# Shaping an antibody against ribosomal protein bS20

A lone tyrosine stands among the arginines of a mostly helical site on bS20, a protein of the bacterial small ribosomal subunit. The binder is an antibody Fv, and its residues are marked VH or VL and numbered sequentially along each chain. Every structure here, like every gain, loss or tie in binding, is a computed estimate rather than a measurement.

Target sequence: MANHKQAEKRNRQRIKRRSRNLRHLSTMRTYMKRVRRALAARQLDEAKEALPQAITAIGKAASKGVVHRNTAARYISRLTLAVNGASAD

Starting design: VH: QVQLVQSGAEVKKPGSSVKVSCKASGGSFRDYIYHWVRQAPGQGLEWMGEIDVIFRTADYNQRFKGRVTITADESTSTAYMELSSLRSEDTAVYYCARALTPRRPGNFGIWGQGTLVTVSS VL: DIVMTQTPLSLSVTPGQPASISCRSSQSLSSSKGFTALHWYLQKPGQSPQLLIYEVSNRASGVPDRFSGSGSGTDFTLKISRVEAEDVGVYYCMQISWDTFTFGQGTKLEIK

Here is the predicted structure of the unmutated complex.
């Protein structure tokens, strides 16, 4: 039946979109972790190197609609302040 | 003054799960990373994992990966640790902890009182 | 994969005498800026652990000045200049790396 075939197509697209969104979220979280762990380990040069990568991954997650733009802005701001605060120490 | 207050002691059977809570007082719950550390009777401290509340990301000691789940509820200022498929060697006191300040997240300056989980038949 | 090794594992001290506890890491803990995320905890009998020394040598609030920490690279030391009865407990070092948080095995301090 046409309705059954269309329902299966929508289900396959849903699974594919969910998988893409999870990859973007995972990438964002991985780079944010790199910043956090570098700061916790007092590896300031590593934190400064990781920060632009995290900003890029957060921005990409926002542009793909995985993360709200206000949430992305808050994440970038908090990470940037954390790295800048450690530099001032 | 910040306090971490944990749920009470539990007795569990092998194969079951336990979920321990850690309620933070003193504000700013979302600004910190919360850690879980366990201590088997007569033994040392073992880090189990962490959760970054504001980023909603958890990370685990690979030894426990697959059996431990760490979550947080901002509305109640409570972190949770759930350990599944319990074994007798999981008998331990389970502690939650966090850093003194957000800018130095690596130290564990504030500790909960501990929750004894006993796994026995 | 960093292993933290404490020596001794047990130590019995006459009150008023000094004590020294060693913590050795399997890899260097030095940062490029000279900071090292190596911390010491004391767990008194029946209590939760408490932060004693942070970042090698900084005493946490309320910690008496008879406690001092030192070291760099792979070798770290906690010293108590004059042991008191309240110092009884188990002392743990902890390191923080990119991958994980690792405690030493602990050093039990007792009074003779």
């Amino acid at each position: 039946m046409a309705n059954h075939k269309q329902a299966e197509k929508r289900n396959r697209q849903r699974i594919k979109r969910r998988s893409r969104n999870l990859r973007h979220l995972s990438t964002m979280r991985t780079y944010m972790k790199r910043v956090r762990r570098a700061l916790a380990a007092r590896q300031l040069d590593e934190a400064k190197e990781a920060l632009p990568q995290a900003i890029t991954a957060i921005g990409k997650a926002a542009s793909k609609g995985v993360v709200h733009r206000n949430t992305a802005a808050r994440y970038i701001s908090r990470l940037t302040l954390a790295v800048n605060g450690a530099s001032a120490d | 003054q910040v306090q971490l207050v944990q749920s009470g002691a539990e007795v569990k059977k092998p194969g079951s799960s336990v979920k321990v809570s850690c309620k933070a007082s003193g504000g700013s719950f979302r600004d910190y990373i919360y850690h879980w550390v366990r201590q088997a009777p007569g033994q040392g401290l073992e880090w189990m994992g962490e959760i970054d509340v504001i980023f909603r990301t958890a990370d685990y000691n690979q030894r426990f990966k697959g059996r431990v789940t760490i979550t947080a509820d901002e509305s109640t200022s409570t972190a949770y640790m759930e350990l599944s498929s319990l074994r007798s060697e999981d008998t331990a006191v389970y502690y939650c902890a966090r850093a003194l300040t957000p800018r130095r997240p690596g130290n564990f300056g504030i500790w909960g009182q501990g929750t004894l989980v006993t796994v026995s038949s | 994969d960093i292993v933290m090794t404490q020596t001794p594992l047990s130590l019995s001290v006459t009150p008023g005498q000094p004590a020294s506890i060693s913590c050795r890491s399997s890899q260097s803990l030095s940062s490029s800026k000279g900071f090292t995320a190596l911390h010491w905890y004391l767990q008194k009998p029946g209590q939760s652990p408490q932060l004693l020394i942070y970042e090698v040598s900084n005493r946490a609030s309320g910690v008496p000045d008879r406690f001092s920490g030192s070291g760099s690279g792979t070798d770290f030391t906690l010293k108590i200049s004059r042991v008191e009865a309240e110092d009884v407990g188990v002392y743990y070092c902890m390191q923080i790396s990119w991958d994980t948080f690792t405690f030493g095995q602990g050093t039990k301090l007792e009074i003779k």

Each trial alters the parent, the best design so far, and is compared with it.

## Trial 1: VL position 30

In which direction does VL serine 30 to valine push binding?

Prediction: Nowhere; it stays about level. In CDR-L1, Ser30 only grazes target Gln43. Valine hydrogen-bonds to it through the backbone, while VL Lys33 comes near the like-charged target Lys48, possibly offsetting any benefit. Serine stays.

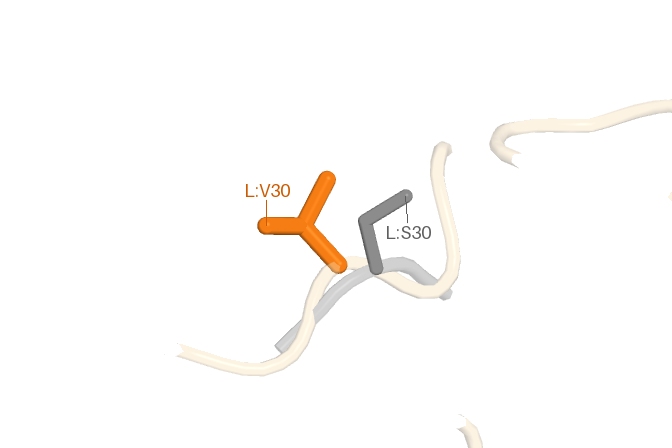
VL serine 30 to valine, with the old side chain gray and the new one orange; target residues, blue in other close-ups, are too distant to appear. Throughout, dashed lines are the polar contacts of just the one model drawn; only those that persist from model to model count as bonds in the text.

## Trial 2: VH position 32

Does VH tyrosine 32 to glutamate retain, exceed or fall short of the parent's binding?

Prediction: It retains it. Neither residue keeps steady contact with the target from this CDR-H1 position, so the added charge apparently finds no partner. VH Pro105 newly touches target Leu39, but the parent stands.

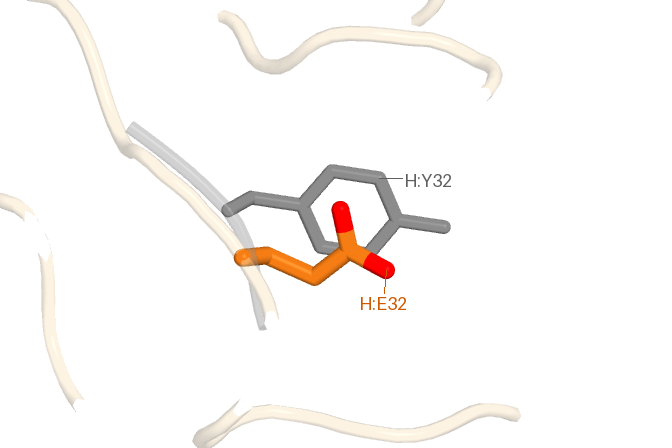
VH tyrosine 32 to glutamate, with no target residue near enough to draw.

## Trial 3: VH position 103 and VL position 37

Is the variant with VH arginine 103 to histidine and VL alanine 37 to tryptophan a poorer binder than the parent?

Prediction: Yes, a poorer binder. In the parent, Arg103 of CDR-H3 rests against target Gly85, and Ala37 of CDR-L1 against target Ala41. The variant cannot be placed reliably, so its contacts are unknown. Tryptophan may crowd the snug alanine pairing, but neither substitution can be blamed alone. Both are dropped.

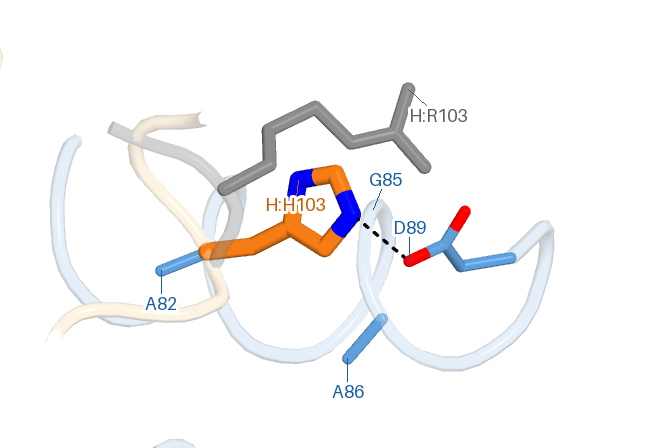
VH arginine 103 to histidine, with target Ala82, Gly85, Ala86 and Asp89.

## Trial 4: VL position 98

Which way does VL tryptophan 98 to proline move binding?

Prediction: Upward. In CDR-L3, Trp98 lies across target Lys33, Arg34 and Arg37. Proline keeps the backbone hydrogen bond to Arg37 but leans on target Ala41 and Gln43, around the helix end.

Elsewhere, VL Lys33 gains a hydrogen bond to the backbone of target Ser87 and VL Phe35 meets target Asp89, while VL Ser31 stops packing against Gln43. Removing the bulky indole may let the light chain settle more comfortably. This variant becomes the parent.

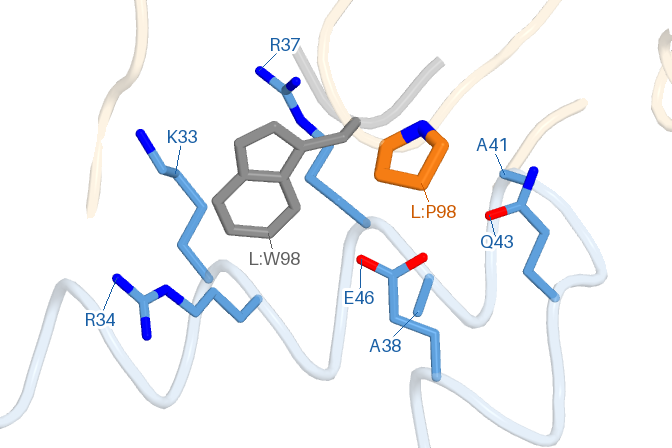
VL tryptophan 98 to proline, with target Lys33, Arg34, Arg37, Ala41 and Gln43.

## Trial 5: VH position 54 and VL position 98

Does pairing VH isoleucine 54 to leucine with VL proline 98 to phenylalanine match, beat or trail the parent's binding?

Prediction: It matches it. In CDR-H2, Ile54 touches target Arg78 and makes a backbone hydrogen bond to target Tyr75; leucine packs against both without that bond. Phe98 keeps the backbone bond to target Arg37 but shifts its packing from Ala41 and Gln43 to Arg34 and Arg37. The substitutions could be individually neutral or could cancel, and neither is kept.

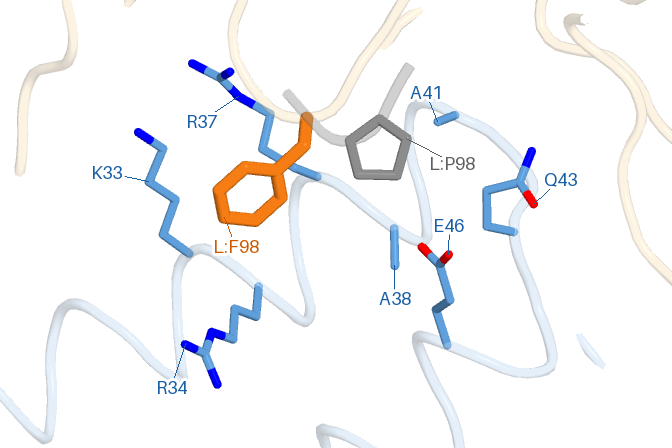
VL proline 98 to phenylalanine, with target Arg34, Arg37, Ala41 and Gln43.

## Trial 6: VH positions 103 and 105

Do VH arginine 103 to asparagine and VH proline 105 to alanine together make a poorer binder?

Prediction: No, an equivalent one. CDR-H3 gives up the Arg103 salt bridge to target Asp89 and the Pro105 contact with target Ala40. The VL contacts with target Ser87 and Asp89 also vanish, suggesting that all these contribute little. The parent is unchanged.

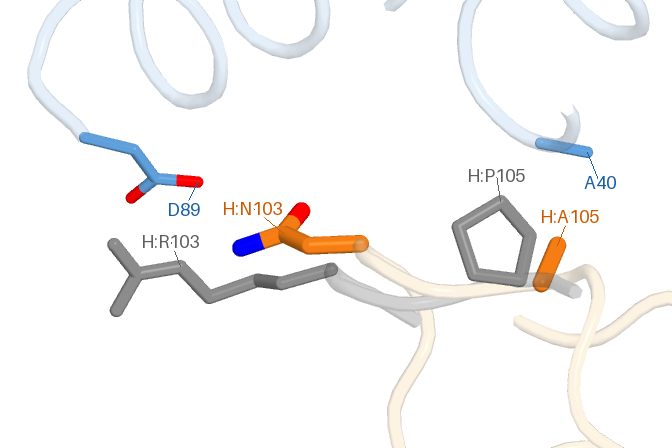
VH arginine 103 to asparagine and proline 105 to alanine, with target Ala40 and Asp89.

## Trial 7: VL position 30

With VL Pro98 in place, where does VL serine 30 to valine take binding?

Prediction: It stays put. Either residue merely brushes target Gln43. VL Ser32 picks up contact with target Asp45 as VL Phe35 loses target Asp89, and serine remains in the parent.

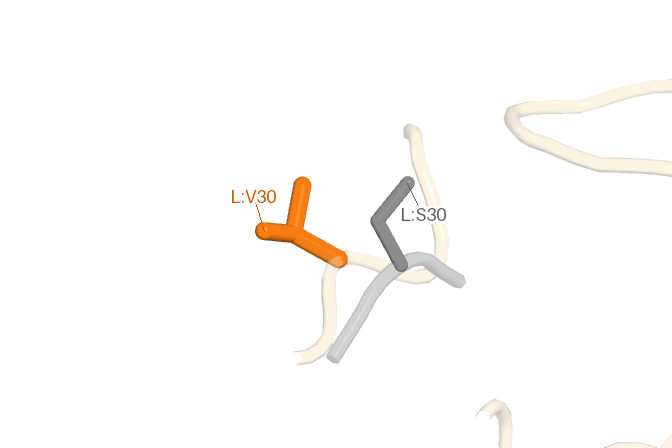
VL serine 30 to valine, with no target residue within drawing range.

## Trial 8: VH position 57

Does VH threonine 57 to glutamine retain, exceed or fall short of the parent's binding?

Prediction: It retains it. Both CDR-H2 residues lie against target Arg29, and the longer glutamine also hydrogen-bonds to its backbone. Meanwhile, VH Asp59 switches its salt bridge from target Arg37 to Arg36, and the VL contacts with target Ser87 and Asp89 disappear. Gains and losses may balance. Threonine stays.

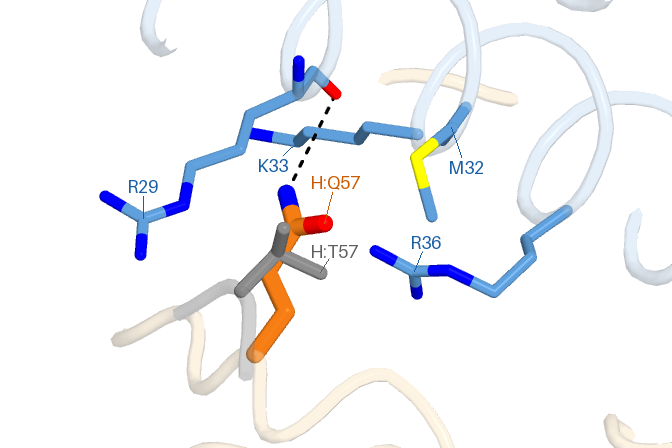
VH threonine 57 to glutamine, with target Arg29, Met32, Lys33 and Arg36.

## Trial 9: VH position 54

Is the VH isoleucine 54 to methionine variant a weaker binder than the parent?

Prediction: No, a comparable binder. Methionine reproduces isoleucine's backbone hydrogen bond to target Tyr75 and its packing against target Arg78, although VL Phe35 slips off target Asp89. The flexible nonpolar chain seems to do the same job as the branched one, and it is not adopted.

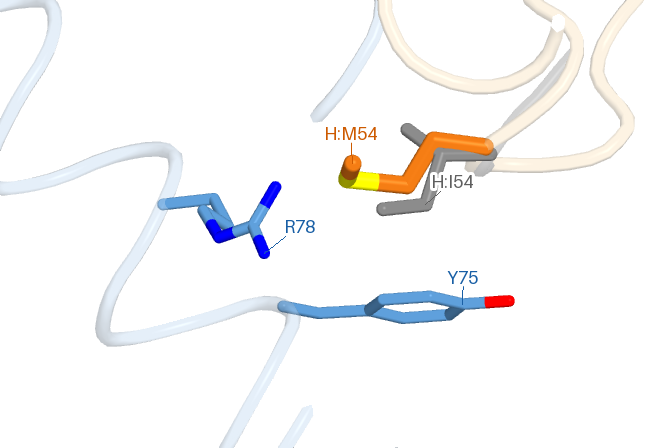
VH isoleucine 54 to methionine, with target Tyr75 and Arg78.

## Trial 10: VL position 55

In which direction does VL glutamate 55 to glutamine push binding?

Prediction: Steeply downward. In CDR-L2, Glu55 forms a salt bridge with Arg42 in a target loop. Glutamine, similar in size but uncharged, still touches that arginine and hydrogen-bonds to it, which suggests that the charge is what matters.

Other shifts may contribute: VL Pro98 leaves target Ala41 and VL Lys33 loses its bond to target Ser87, while VL Ser31 regains target Gln43. Glutamate is kept.

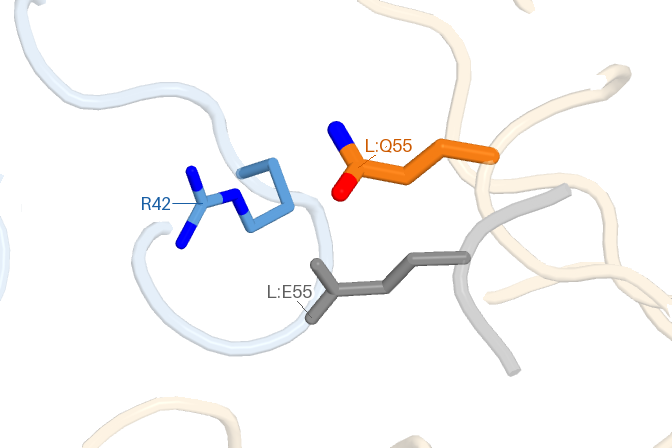
VL glutamate 55 to glutamine, with target Arg42.

## Trial 11: VL position 96

Does VL isoleucine 96 to glycine equal, surpass or fall short of the parent's binding?

Prediction: It falls far short. Ile96 of CDR-L3 covers target Ala40 and Ala41, a small nonpolar patch on a highly charged surface. With glycine, no dependable arrangement of the complex emerges. Lost packing and a looser loop are both plausible causes, and the substitution is discarded.

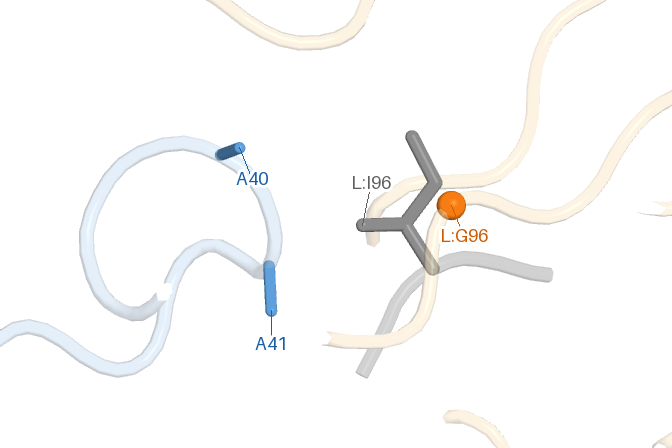
VL isoleucine 96 to glycine, with target Ala40 and Ala41.

## Trial 12: VL positions 30 and 98

Is the variant combining VL serine 30 to valine and VL proline 98 to leucine a poorer binder than the parent?

Prediction: No, a better binder. Val30, like serine, hardly reaches target Gln43. Leu98 preserves the backbone bond to target Arg37 and the contact with Gln43, and trades target Ala41 for Ala38 and Glu46. Target Lys33 gains a backbone hydrogen bond with VH Ala58 but loses its salt bridge to VH Asp59, and VL Lys33 releases target Ser87.

Valine alone is neutral on this parent in trial 7, so leucine probably makes the difference, perhaps by reaching farther across the helix end. Both substitutions carry forward.

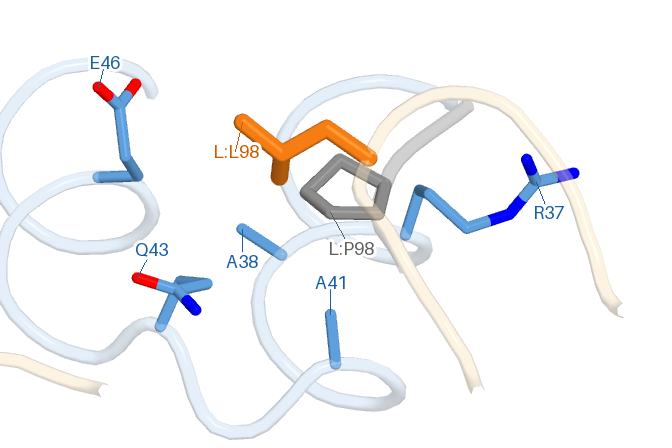
VL proline 98 to leucine, with target Arg37, Ala38, Ala41, Gln43 and Glu46.

## Trial 13: VL position 35

Which way does VL phenylalanine 35 to isoleucine shift binding?

Prediction: Neither way. Both CDR-L1 side chains rest on target Arg42, so an aromatic ring appears unnecessary here. VL Leu98 adds packing against target Arg37 without evident benefit, and phenylalanine stays.

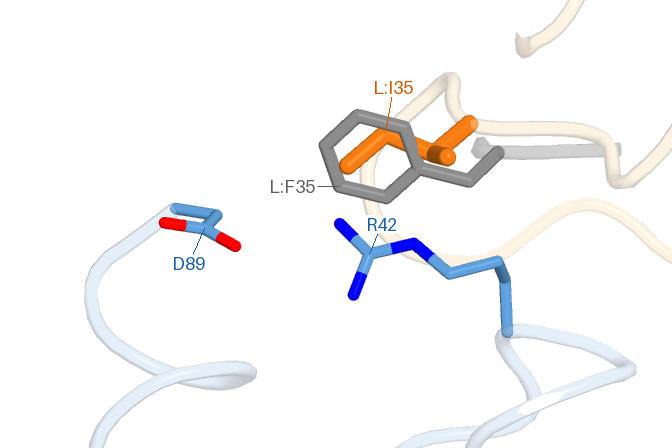
VL phenylalanine 35 to isoleucine, with target Arg42 and Asp89.

## Trial 14: VH position 54

Does VH isoleucine 54 to tyrosine retain, exceed or fall short of the parent's binding?

Prediction: It exceeds it. In this parent, Ile54 touches target Arg78, whereas tyrosine also engages target Tyr75. Arg78 gains a backbone hydrogen bond with VH Asp31 and no longer sits near the like-charged VH Arg30, though VH Ile33 loses contact with target Arg36.

Leucine reaches Tyr75 and Arg78 too, with no net gain in the paired trial 5. The advantage may therefore lie in the ring, which can stack against arginine or another aromatic, or in the rearrangement around Arg78. This variant becomes the parent.

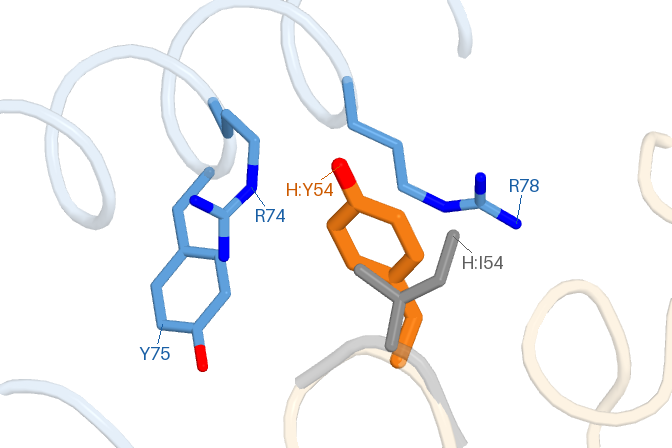
VH isoleucine 54 to tyrosine, with target Arg74, Tyr75 and Arg78.

## Trial 15: VL position 96

Does VL isoleucine 96 to tryptophan make a poorer binder than the parent?

Prediction: Yes, a much poorer one. Isoleucine fits against target Ala40 and Ala41, while the tryptophan variant has no trustworthy placement to inspect. Since glycine also fares badly, the position seems to need a side chain that fills the space without overfilling it. Isoleucine stays.

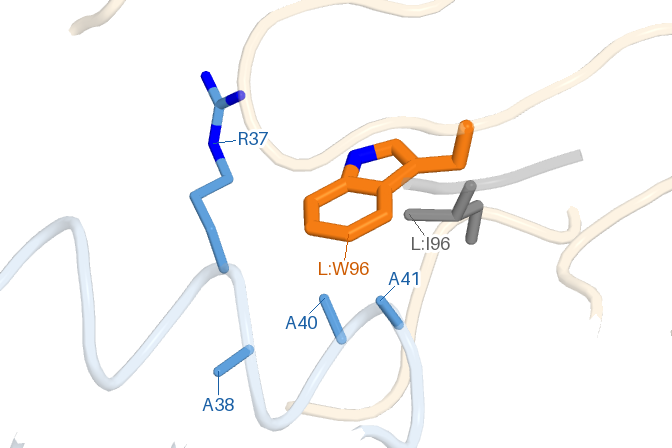
VL isoleucine 96 to tryptophan, with target Arg37, Ala38, Ala40 and Ala41.

## Which design comes out best?

The design from trial 14 does, carrying VH isoleucine 54 to tyrosine, VL serine 30 to valine and VL tryptophan 98 to leucine. It is predicted to bind far better than the start, with moderate confidence in the modelled interface.

Final design: VH: QVQLVQSGAEVKKPGSSVKVSCKASGGSFRDYIYHWVRQAPGQGLEWMGEIDVYFRTADYNQRFKGRVTITADESTSTAYMELSSLRSEDTAVYYCARALTPRRPGNFGIWGQGTLVTVSS VL: DIVMTQTPLSLSVTPGQPASISCRSSQSLVSSKGFTALHWYLQKPGQSPQLLIYEVSNRASGVPDRFSGSGSGTDFTLKISRVEAEDVGVYYCMQISLDTFTFGQGTKLEIK

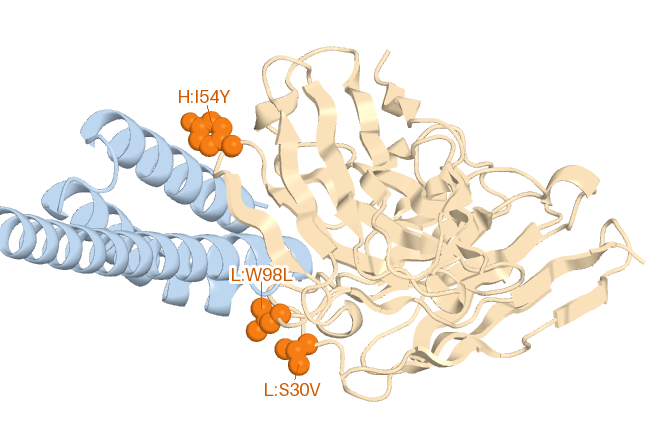
The whole final complex, with the target pale blue, the binder pale orange and side chains that differ from the start as orange spheres.

## What does this target want from a binder?

The predictions favor a negative charge at VL 55, facing target Arg42, and a medium-sized nonpolar side chain at VL 96, over target Ala40 and Ala41. They prefer leucine at VL 98, tested alongside VL Val30, and tyrosine at VH 54, against target Tyr75 and Arg78.

In the final model, VH Phe55 also nestles among target Met32, Tyr75 and Leu79, while VH Glu50, Asp52 and Asp59 pair with target Arg36 or Arg37. No trial tests these positions.

The substitutions tried at VH 32, VH 57 and VL 35 make little computed difference, so an extra contact is no guarantee of a gain. The predictions argue against neutralizing VL Glu55, placing glycine or tryptophan at VL 96, and combining VL Trp37 with VH His103.